The target is a DUF2795 domain-containing protein from Actinomycetota.

Target sequence: MRIRFKFHDNAKPGARAEVLDGLPADAERLFPAETDPELAALYVTAVADADGAEALQHLQRSAAVEFAEPEPERRLHLPEELEGD

Starting minibinder: SRSKKQEIKKKMMEKLFKKIEKKIKNVDDEEVKEKFSKIKDILSILYEEDDGKISETAFKLLFSEFTDNAKEILELIN

Predicted structure:
């Protein structure tokens, strides 16, 4: 299960490290070469499916995290949920 | 309707789009052009769909598609 999350761009490095240390797997910046503070604060972590709810809750509870959400399944067409049927 | 999270994501996509547009100005690669066209189309969808018409689920899919294509462009031109 892949989870995308973003730190507040003013979250201090120590607070970010503490959040990352609490995850069941390593997390990486989605754009590792990016210098813009807001874009540099975007991360992805790939956790075992059994750990997904715990990892997501940890991130969503963290004050340093602006948002966290599961990555949607890849679809190559418009999702069915956009149709009226 | 629009959430704070959606506004943050939209601003991130706009910033990323401008940076990529500048970086690929002289790039003549069909795969790069195709992926750039896709992120451009996603932004067009967000502007055409007046505020609050896009479901949270749909917005999350568009954001994911945008950032995936953007990352792939950056990897191709690295």
């Amino acid at each position: 299960m892949r989870i995308r999350f973003k730190f507040h761009d003013n979250a201090k490095p120590g607070a970010r490290a503490e959040v990352l240390d609490g995850l069941p797997a390593d997390a990486e910046r989605l754009f590792p070469a990016e210098t813009d503070p807001e874009l540099a604060a975007l991360y992805v972590t790939a956790v075992a499916d059994a750990d997904g709810a715990e990892a997501l809750q940890h991130l969503q509870r963290s004050a340093a995290v602006e948002f966290a959400e599961p990555e949607p399944e890849r679809r190559l067409h418009l999702p069915e949920e956009l149709e009226g049927d | 309707s629009r959430s704070k999270k959606q506004e943050i994501k939209k601003k991130m996509m706009e910033k990323l789009f401008k940076k990529i547009e500048k970086k690929i100005k002289n790039v003549d690669d069909e795969e790069v052009k195709e992926k750039f066209s896709k992120i451009k189309d996603i932004l067009s969808i967000l502007y055409e769909e007046d505020d609050g018409k896009i479901s949270e689920t749909a917005f999350k899919l568009l954001f994911s598609e945008f950032t995936d294509n953007a990352k792939e462009i950056l990897e191709l031109i690295n």

All structures and binding outcomes here are computational predictions, not assay results.

## Mutant 1

Problem. Binder Ile8 touches target Lys6 and Glu66, Met12 lies against target Lys6, Glu38, Leu39 and Leu42, and Lys19 pairs with target Glu34. Thr57 has no stable contact. What do p.Ile8His, p.Met12Lys, p.Lys19Asn and p.Thr57His do together?

Solution. The mutant is predicted to be strongly deleterious, with no reliable binding pose. Placing a charge against the target's leucines is a plausible cause, though no swap is isolated.

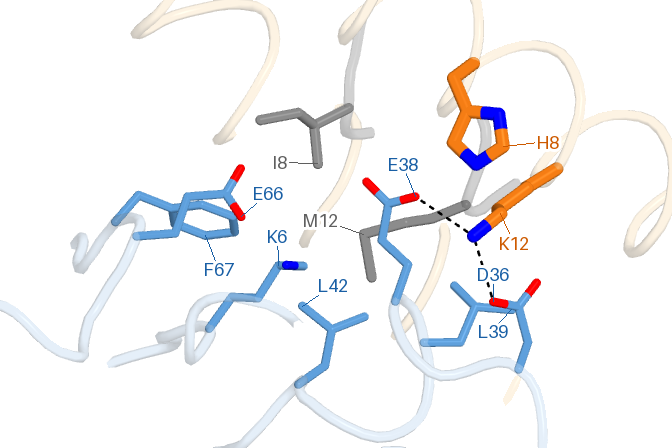
p.Met12Lys and p.Ile8His near target Lys6, Leu39, Leu42 and Glu66, with old side chains gray, new ones orange and target residues blue. These views use one predicted model apiece and draw its polar contacts as dashes; only those that persist from model to model count as bonds in the text.

## Mutant 2

Problem. Ala58, in the binder's third helix, rests on target Leu82. How does p.Ala58Glu fare?

Solution. It is far inferior by the score and cannot be placed confidently. A larger, charged side chain probably fits poorly against leucine in this pose.

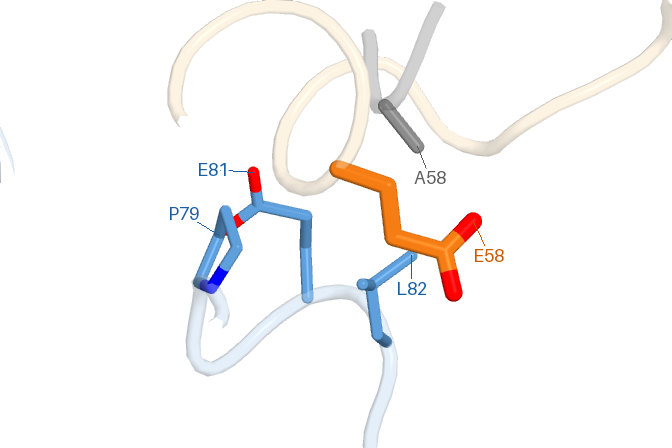
p.Ala58Glu overlaid on the parent's pose, near target Glu81 and Leu82.

## Mutant 3

Problem. Binder Lys9 touches target Phe67 and forms a salt bridge with Glu69, while binder Lys60 lies against target Glu69 and Pro72. What follows from p.Lys9Gln and p.Lys60Ser?

Solution. The pair is predicted to be beneficial and becomes the parent sequence. Gln9 keeps the Phe67 contact and hydrogen-bonds to Glu69, Ser60 only grazes the target, and binder Met12 and Lys15 gain contacts. Trimming the lysines may let the helices settle better.

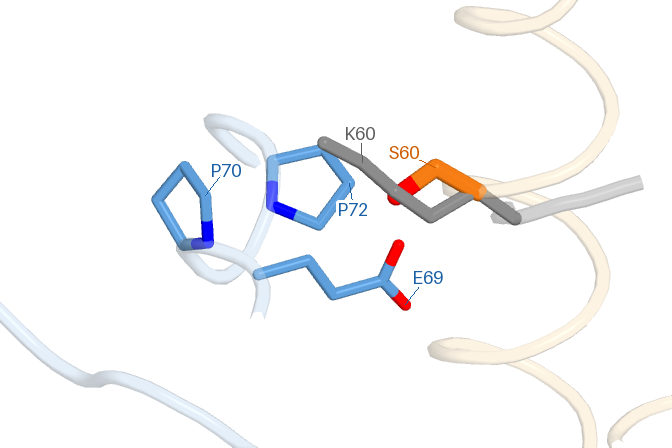
p.Lys60Ser beside target Glu69, Pro70 and Pro72.

## Mutant 4

Problem. Binder Lys5 and Gln9 both engage target Phe67 and Glu69, Ala70 touches target Phe31, and Lys11 has no lasting partner. What happens with p.Lys5Arg, p.Gln9Arg, p.Lys11Gly and p.Ala70Ile?

Solution. The mutant is much inferior by the score. Arg9 pairs with Glu69 and Ile70 still meets Phe31, but the pose shifts: Arg5 merely brushes target Gln60, and binder Met12 leaves target Glu38 and Leu39. Those losses may outweigh the new salt bridge, and glycine may also weaken the helix.

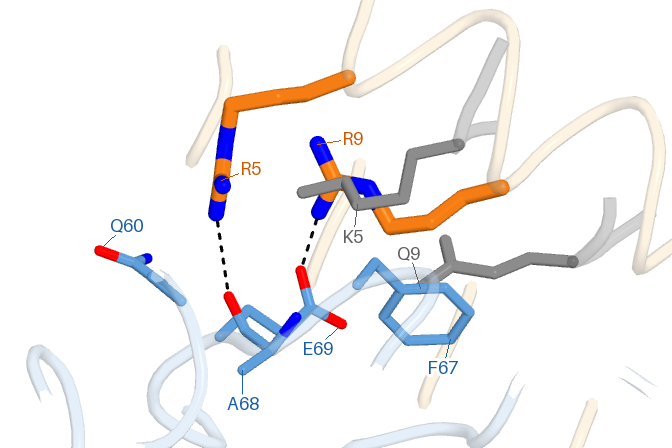
p.Gln9Arg and p.Lys5Arg with target Gln60, Phe67 and Glu69.

## Mutant 5

Problem. Binder Gln9, Met12 and Phe63 all touch target Phe67, with Met12 also on Leu39 and Leu42. Binder Lys19 pairs with target Glu34. What is the effect of p.Gln9Tyr, p.Met12Asn, p.Lys19Arg and p.Phe63Met?

Solution. The set is predicted to be severely deleterious, and no dependable pose emerges. As in mutant 1, a polar replacement for Met12 is a suspect, although both mutants also alter Lys19.

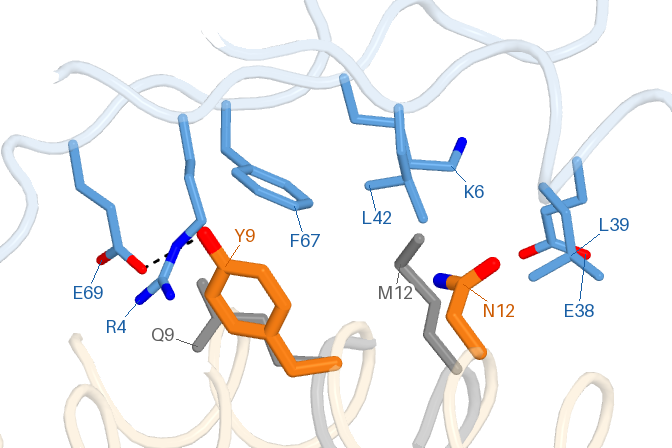
p.Met12Asn and p.Gln9Tyr near target Leu39, Leu42, Phe67 and Glu69.

## Mutant 6

Problem. Binder Gln9 hydrogen-bonds to target Glu69, and binder Glu65 skims target Leu76. How do p.Gln9Asn and p.Glu65Phe perform?

Solution. By the score, they are far inferior. Phe65 reaches target Leu78 and Pro79, but Asn9 lacks the hydrogen bond, and binder Ile8 and Phe63 lose target Phe67. Asparagine may be too short, or the new ring may draw the binder out of position.

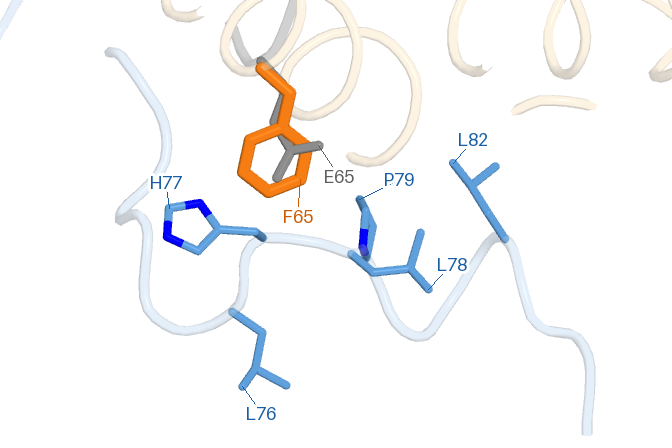
p.Glu65Phe beside target Leu76, Leu78 and Pro79.

## Mutant 7

Problem. Binder Leu61 sits on target Pro72, and binder Phe63 on target Phe67. What comes of p.Leu61Phe and p.Phe63Ala?

Solution. The predicted effect is strongly deleterious. Phe61 adds target Leu78 and Pro79, Ala63 only grazes target Arg4, and binder Met12 and Lys15 lose target Leu39. Contacts toward the target's tail seem a poor trade for central packing, and removing the ring at 63 may leave a cavity.

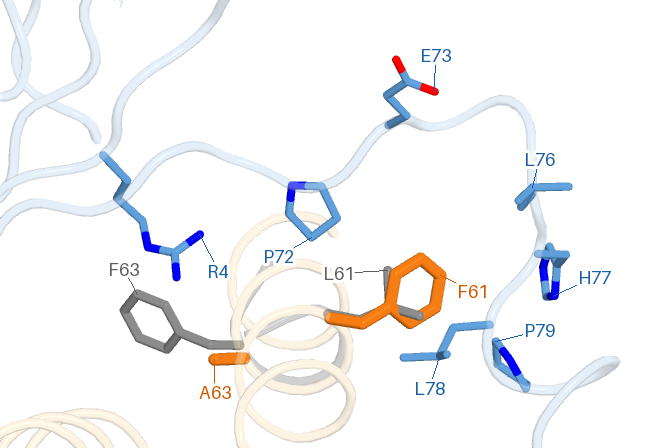
p.Leu61Phe and p.Phe63Ala with target Arg4, Pro72, Leu78 and Pro79.

## Mutant 8

Problem. Ile42, in the binder's second helix, has no persistent target contact. What does p.Ile42Val do?

Solution. It is superior by the score and joins the parent sequence. Val42 also stays off the target, but binder Ser60 now hydrogen-bonds to target Arg4 while Thr67 stops doing so, and binder Met12 and Phe63 release target Phe67. Subtle helix repacking is possible, but the contacts do not clearly explain the gain.

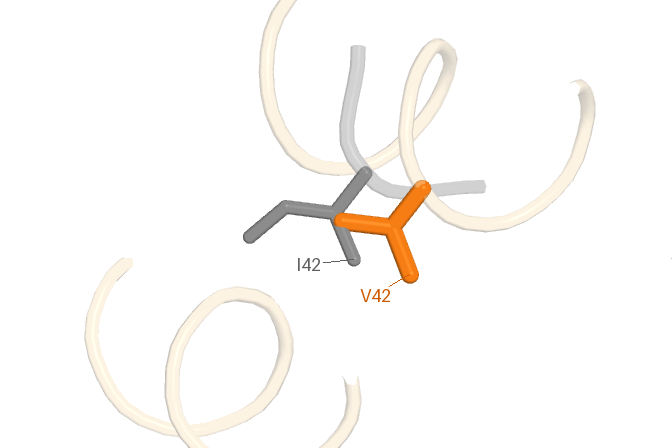
p.Ile42Val, with no target residue near enough to draw.

## Mutant 9

Problem. Binder Ala58 now has no regular target contact, and binder Thr67 touches target Leu30 and Phe31. What is expected of p.Ala58Glu with p.Thr67Leu?

Solution. The pair is predicted to be neutral and is not kept. Leu67 extends to target Leu42, while Glu58 finds no partner. Unlike in mutant 2, position 58 starts clear of target Leu82, which may be why glutamate is tolerated.

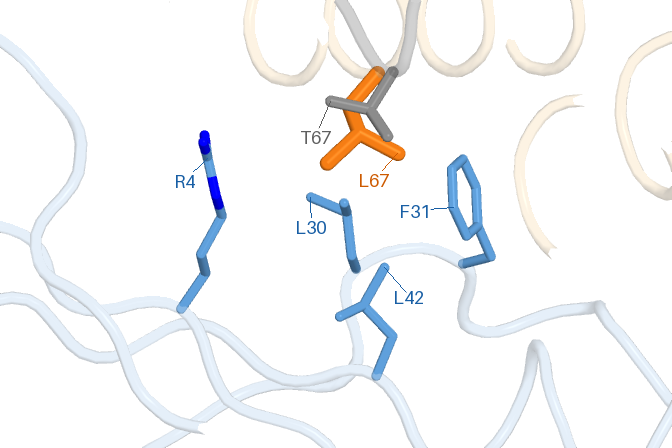
p.Thr67Leu among target Leu30, Phe31 and Leu42.

## Mutant 10

Problem. Binder Ile8 touches target Lys6, Glu66 and Phe67, and Thr67 touches target Leu30 and Phe31. Binder Lys15 pairs with target Asp36 and Glu38, and Asp68 with target Arg74. How do p.Ile8Val, p.Lys15Arg, p.Thr67Ala and p.Asp68Leu fare?

Solution. They are greatly inferior by the score, leaving the pose uncertain. Shrinking two packing residues while removing a salt bridge may cost too much at once.

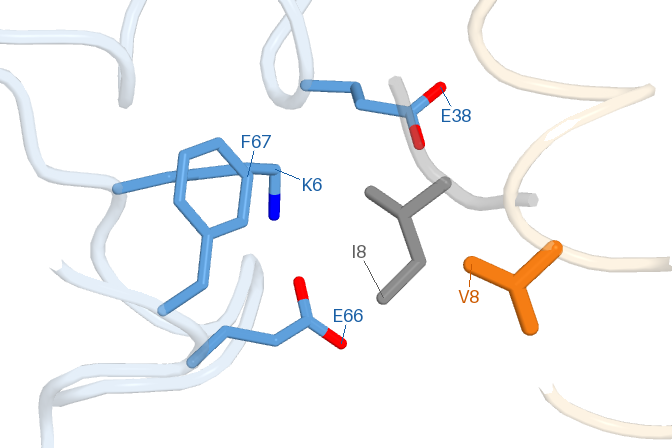
p.Ile8Val overlaid on the parent's pose, near target Lys6, Glu66 and Phe67.

## Mutant 11

Problem. Binder Lys5 and Gln9 bond to target Glu69, Lys15 to target Asp36 and Glu38, and Ser60 to target Arg4. What results from p.Lys5Gln, p.Gln9Met, p.Lys15Tyr and p.Ser60Glu?

Solution. This combination is predicted to be highly deleterious, with no trustworthy pose. Losing two positive charges and adding a negative one probably suits this acidic surface badly.

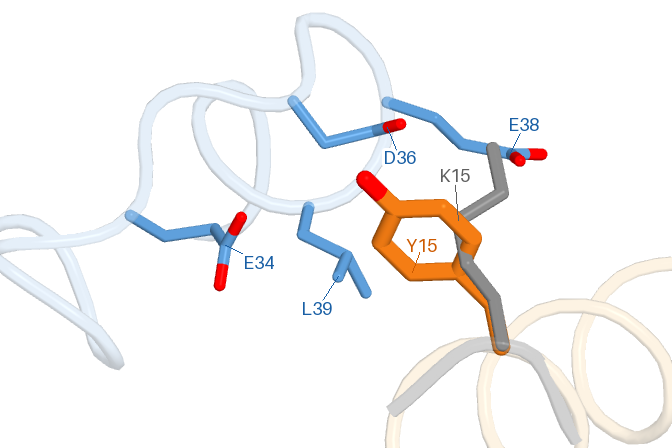
p.Lys15Tyr overlaid on the parent's pose, near target Asp36, Glu38 and Leu39.

## Mutant 12

Problem. Ile8, in the binder's first helix, contacts target Lys6, Glu66 and Phe67. What does p.Ile8Thr change?

Solution. The swap is predicted to be neutral, so the parent sequence stands. Thr8 keeps Lys6, loses Phe67 and hydrogen-bonds to Glu66, perhaps offsetting the lost packing. This tolerance suggests that a smaller residue here was not enough to explain mutant 10.

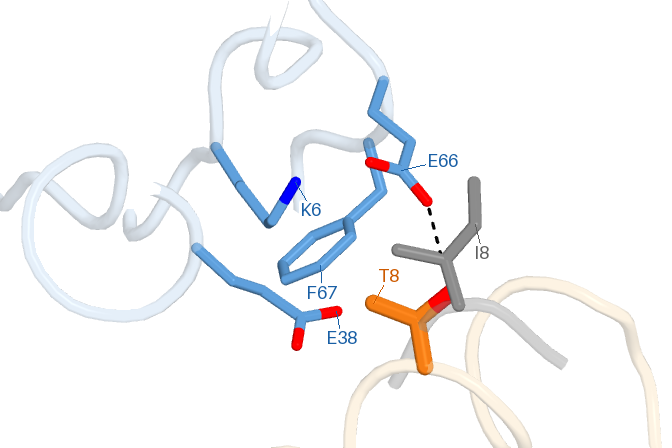
p.Ile8Thr with target Lys6, Glu66 and Phe67.

## Mutant 13

Problem. Binder Thr67 lies against target Leu30 and Phe31. How does p.Thr67Leu fare alone?

Solution. It is about level by the score and is not adopted. Leu67 again reaches target Leu42, and binder Met12 regains target Phe67, while binder Ser60 loses target Pro72. Leucine appears to fit this nonpolar patch without a net gain.

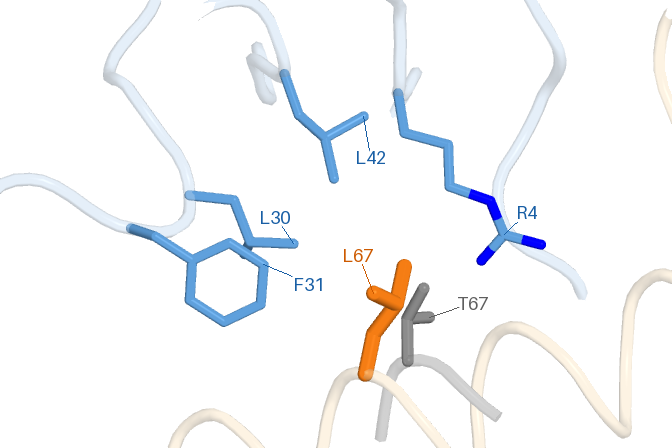
p.Thr67Leu near target Arg4, Leu30, Phe31 and Leu42.

## Mutant 14

Problem. Binder Lys11 has no steady partner, Leu16 touches target Phe31 and Leu39, Thr67 touches target Leu30 and Phe31, and Asp68 pairs with target Arg74. What do p.Lys11Arg, p.Leu16Met, p.Thr67Leu and p.Asp68Tyr do together?

Solution. They are predicted to be beneficial, and all four enter the parent sequence. Arg11 forms a salt bridge with target Glu38, Met16 keeps leucine's contacts, and Leu67 adds target Leu42. Tyr68 trades the Arg74 bridge for hydrogen bonds to target Arg2 and Glu71 and packing against Leu30. Because p.Thr67Leu alone is neutral, the gain probably needs other swaps in the set, plausibly those at 11 and 68.

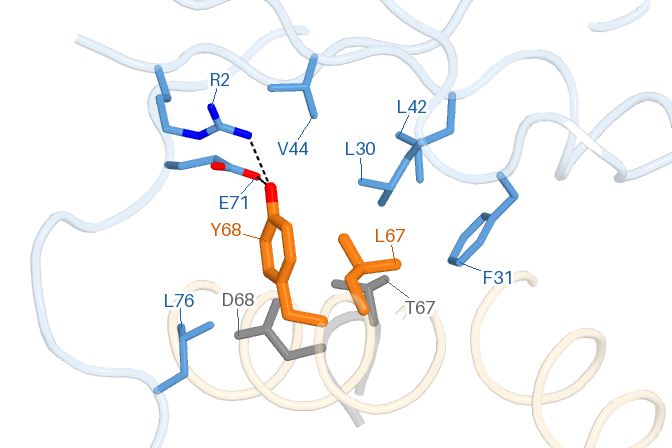
p.Asp68Tyr and p.Thr67Leu with target Arg2, Leu30, Phe31, Leu42 and Glu71.

## Mutant 15

Problem. Binder Ala58 still makes no consistent target contact. What is the effect of p.Ala58Trp?

Solution. The prediction is neutral, and the parent sequence keeps alanine. Trp58 touches target Leu76, but this contact may be too peripheral to matter.

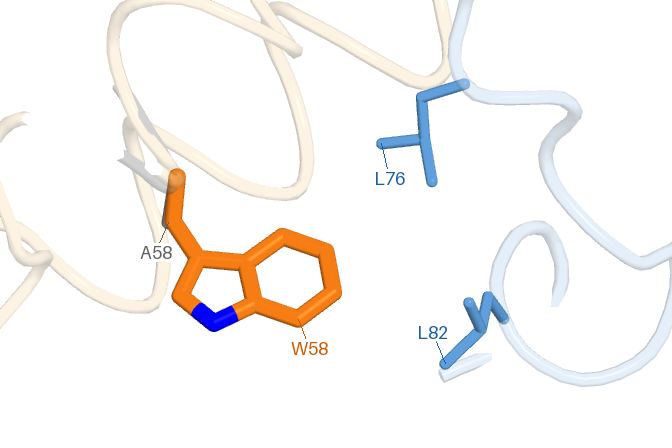
p.Ala58Trp beside target Leu76 and Leu82.

## Mutant 16

Problem. Binder Glu56 sits near the like-charged target Glu69, and binder Ser64 hydrogen-bonds to target Arg4. Binder Leu67 and Ala70 both touch target Phe31. How do p.Glu56Gln, p.Ser64Asp, p.Leu67Ile and p.Ala70Glu perform?

Solution. The mutant is far inferior by the score, has no convincing pose and is discarded. New negative charges beside target Phe31 and near Glu71 may outweigh any relief of repulsion at position 56.

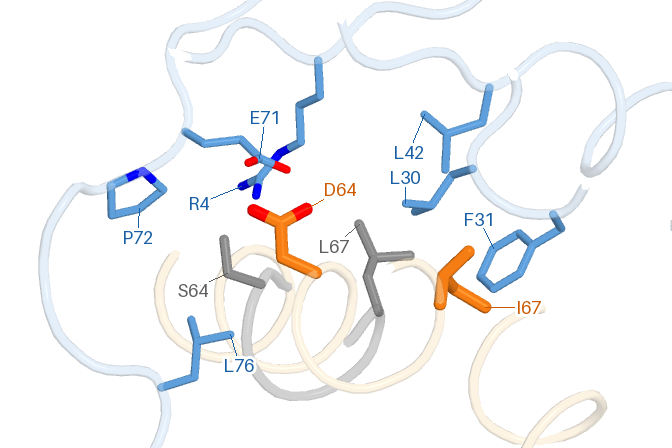
p.Ser64Asp and p.Leu67Ile overlaid on the parent's pose, near target Arg4, Phe31 and Glu71.

## The resulting design

The best design is mutant 14, which carries p.Lys9Gln, p.Lys11Arg, p.Leu16Met, p.Ile42Val, p.Lys60Ser, p.Thr67Leu and p.Asp68Tyr. It is far superior to the start by the score, and its modelled interface is confident.

Final sequence: SRSKKQEIQKRMMEKMFKKIEKKIKNVDDEEVKEKFSKIKDVLSILYEEDDGKISETAFSLLFSEFLYNAKEILELIN

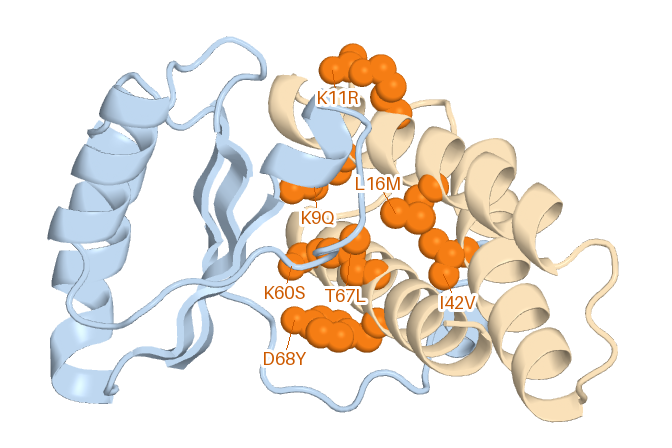
The final complex, with the target pale blue, the binder pale orange and the changed side chains as orange spheres.

The predictions favor a binder whose first and third helices cover target Leu30, Phe31, Leu39, Leu42 and Phe67 with nonpolar side chains: Met12, Met16, Leu67, Ala70 and Leu74. Around that center, they favor positive charges at binder positions 5, 11, 15 and 19, facing target Glu69, Glu38, Asp36 and Glu34. Neutral hydrogen-bonding residues complete the interface, with Gln9 at target Glu69, Ser60 and Ser64 at target Arg4, and Tyr68 at target Arg2 and Glu71. Binder position 8 accepts isoleucine or threonine, and position 67 threonine or leucine.

The predictions disfavor polar residues at binder position 12, loss of the first helix's positive charges, and acidic residues pressed against nonpolar target side chains. Large rings reaching toward target Leu76, Leu78 and Pro79 bring no predicted gain. Most of these cautions come from combined swaps, so they apply more firmly to the pattern than to any single residue.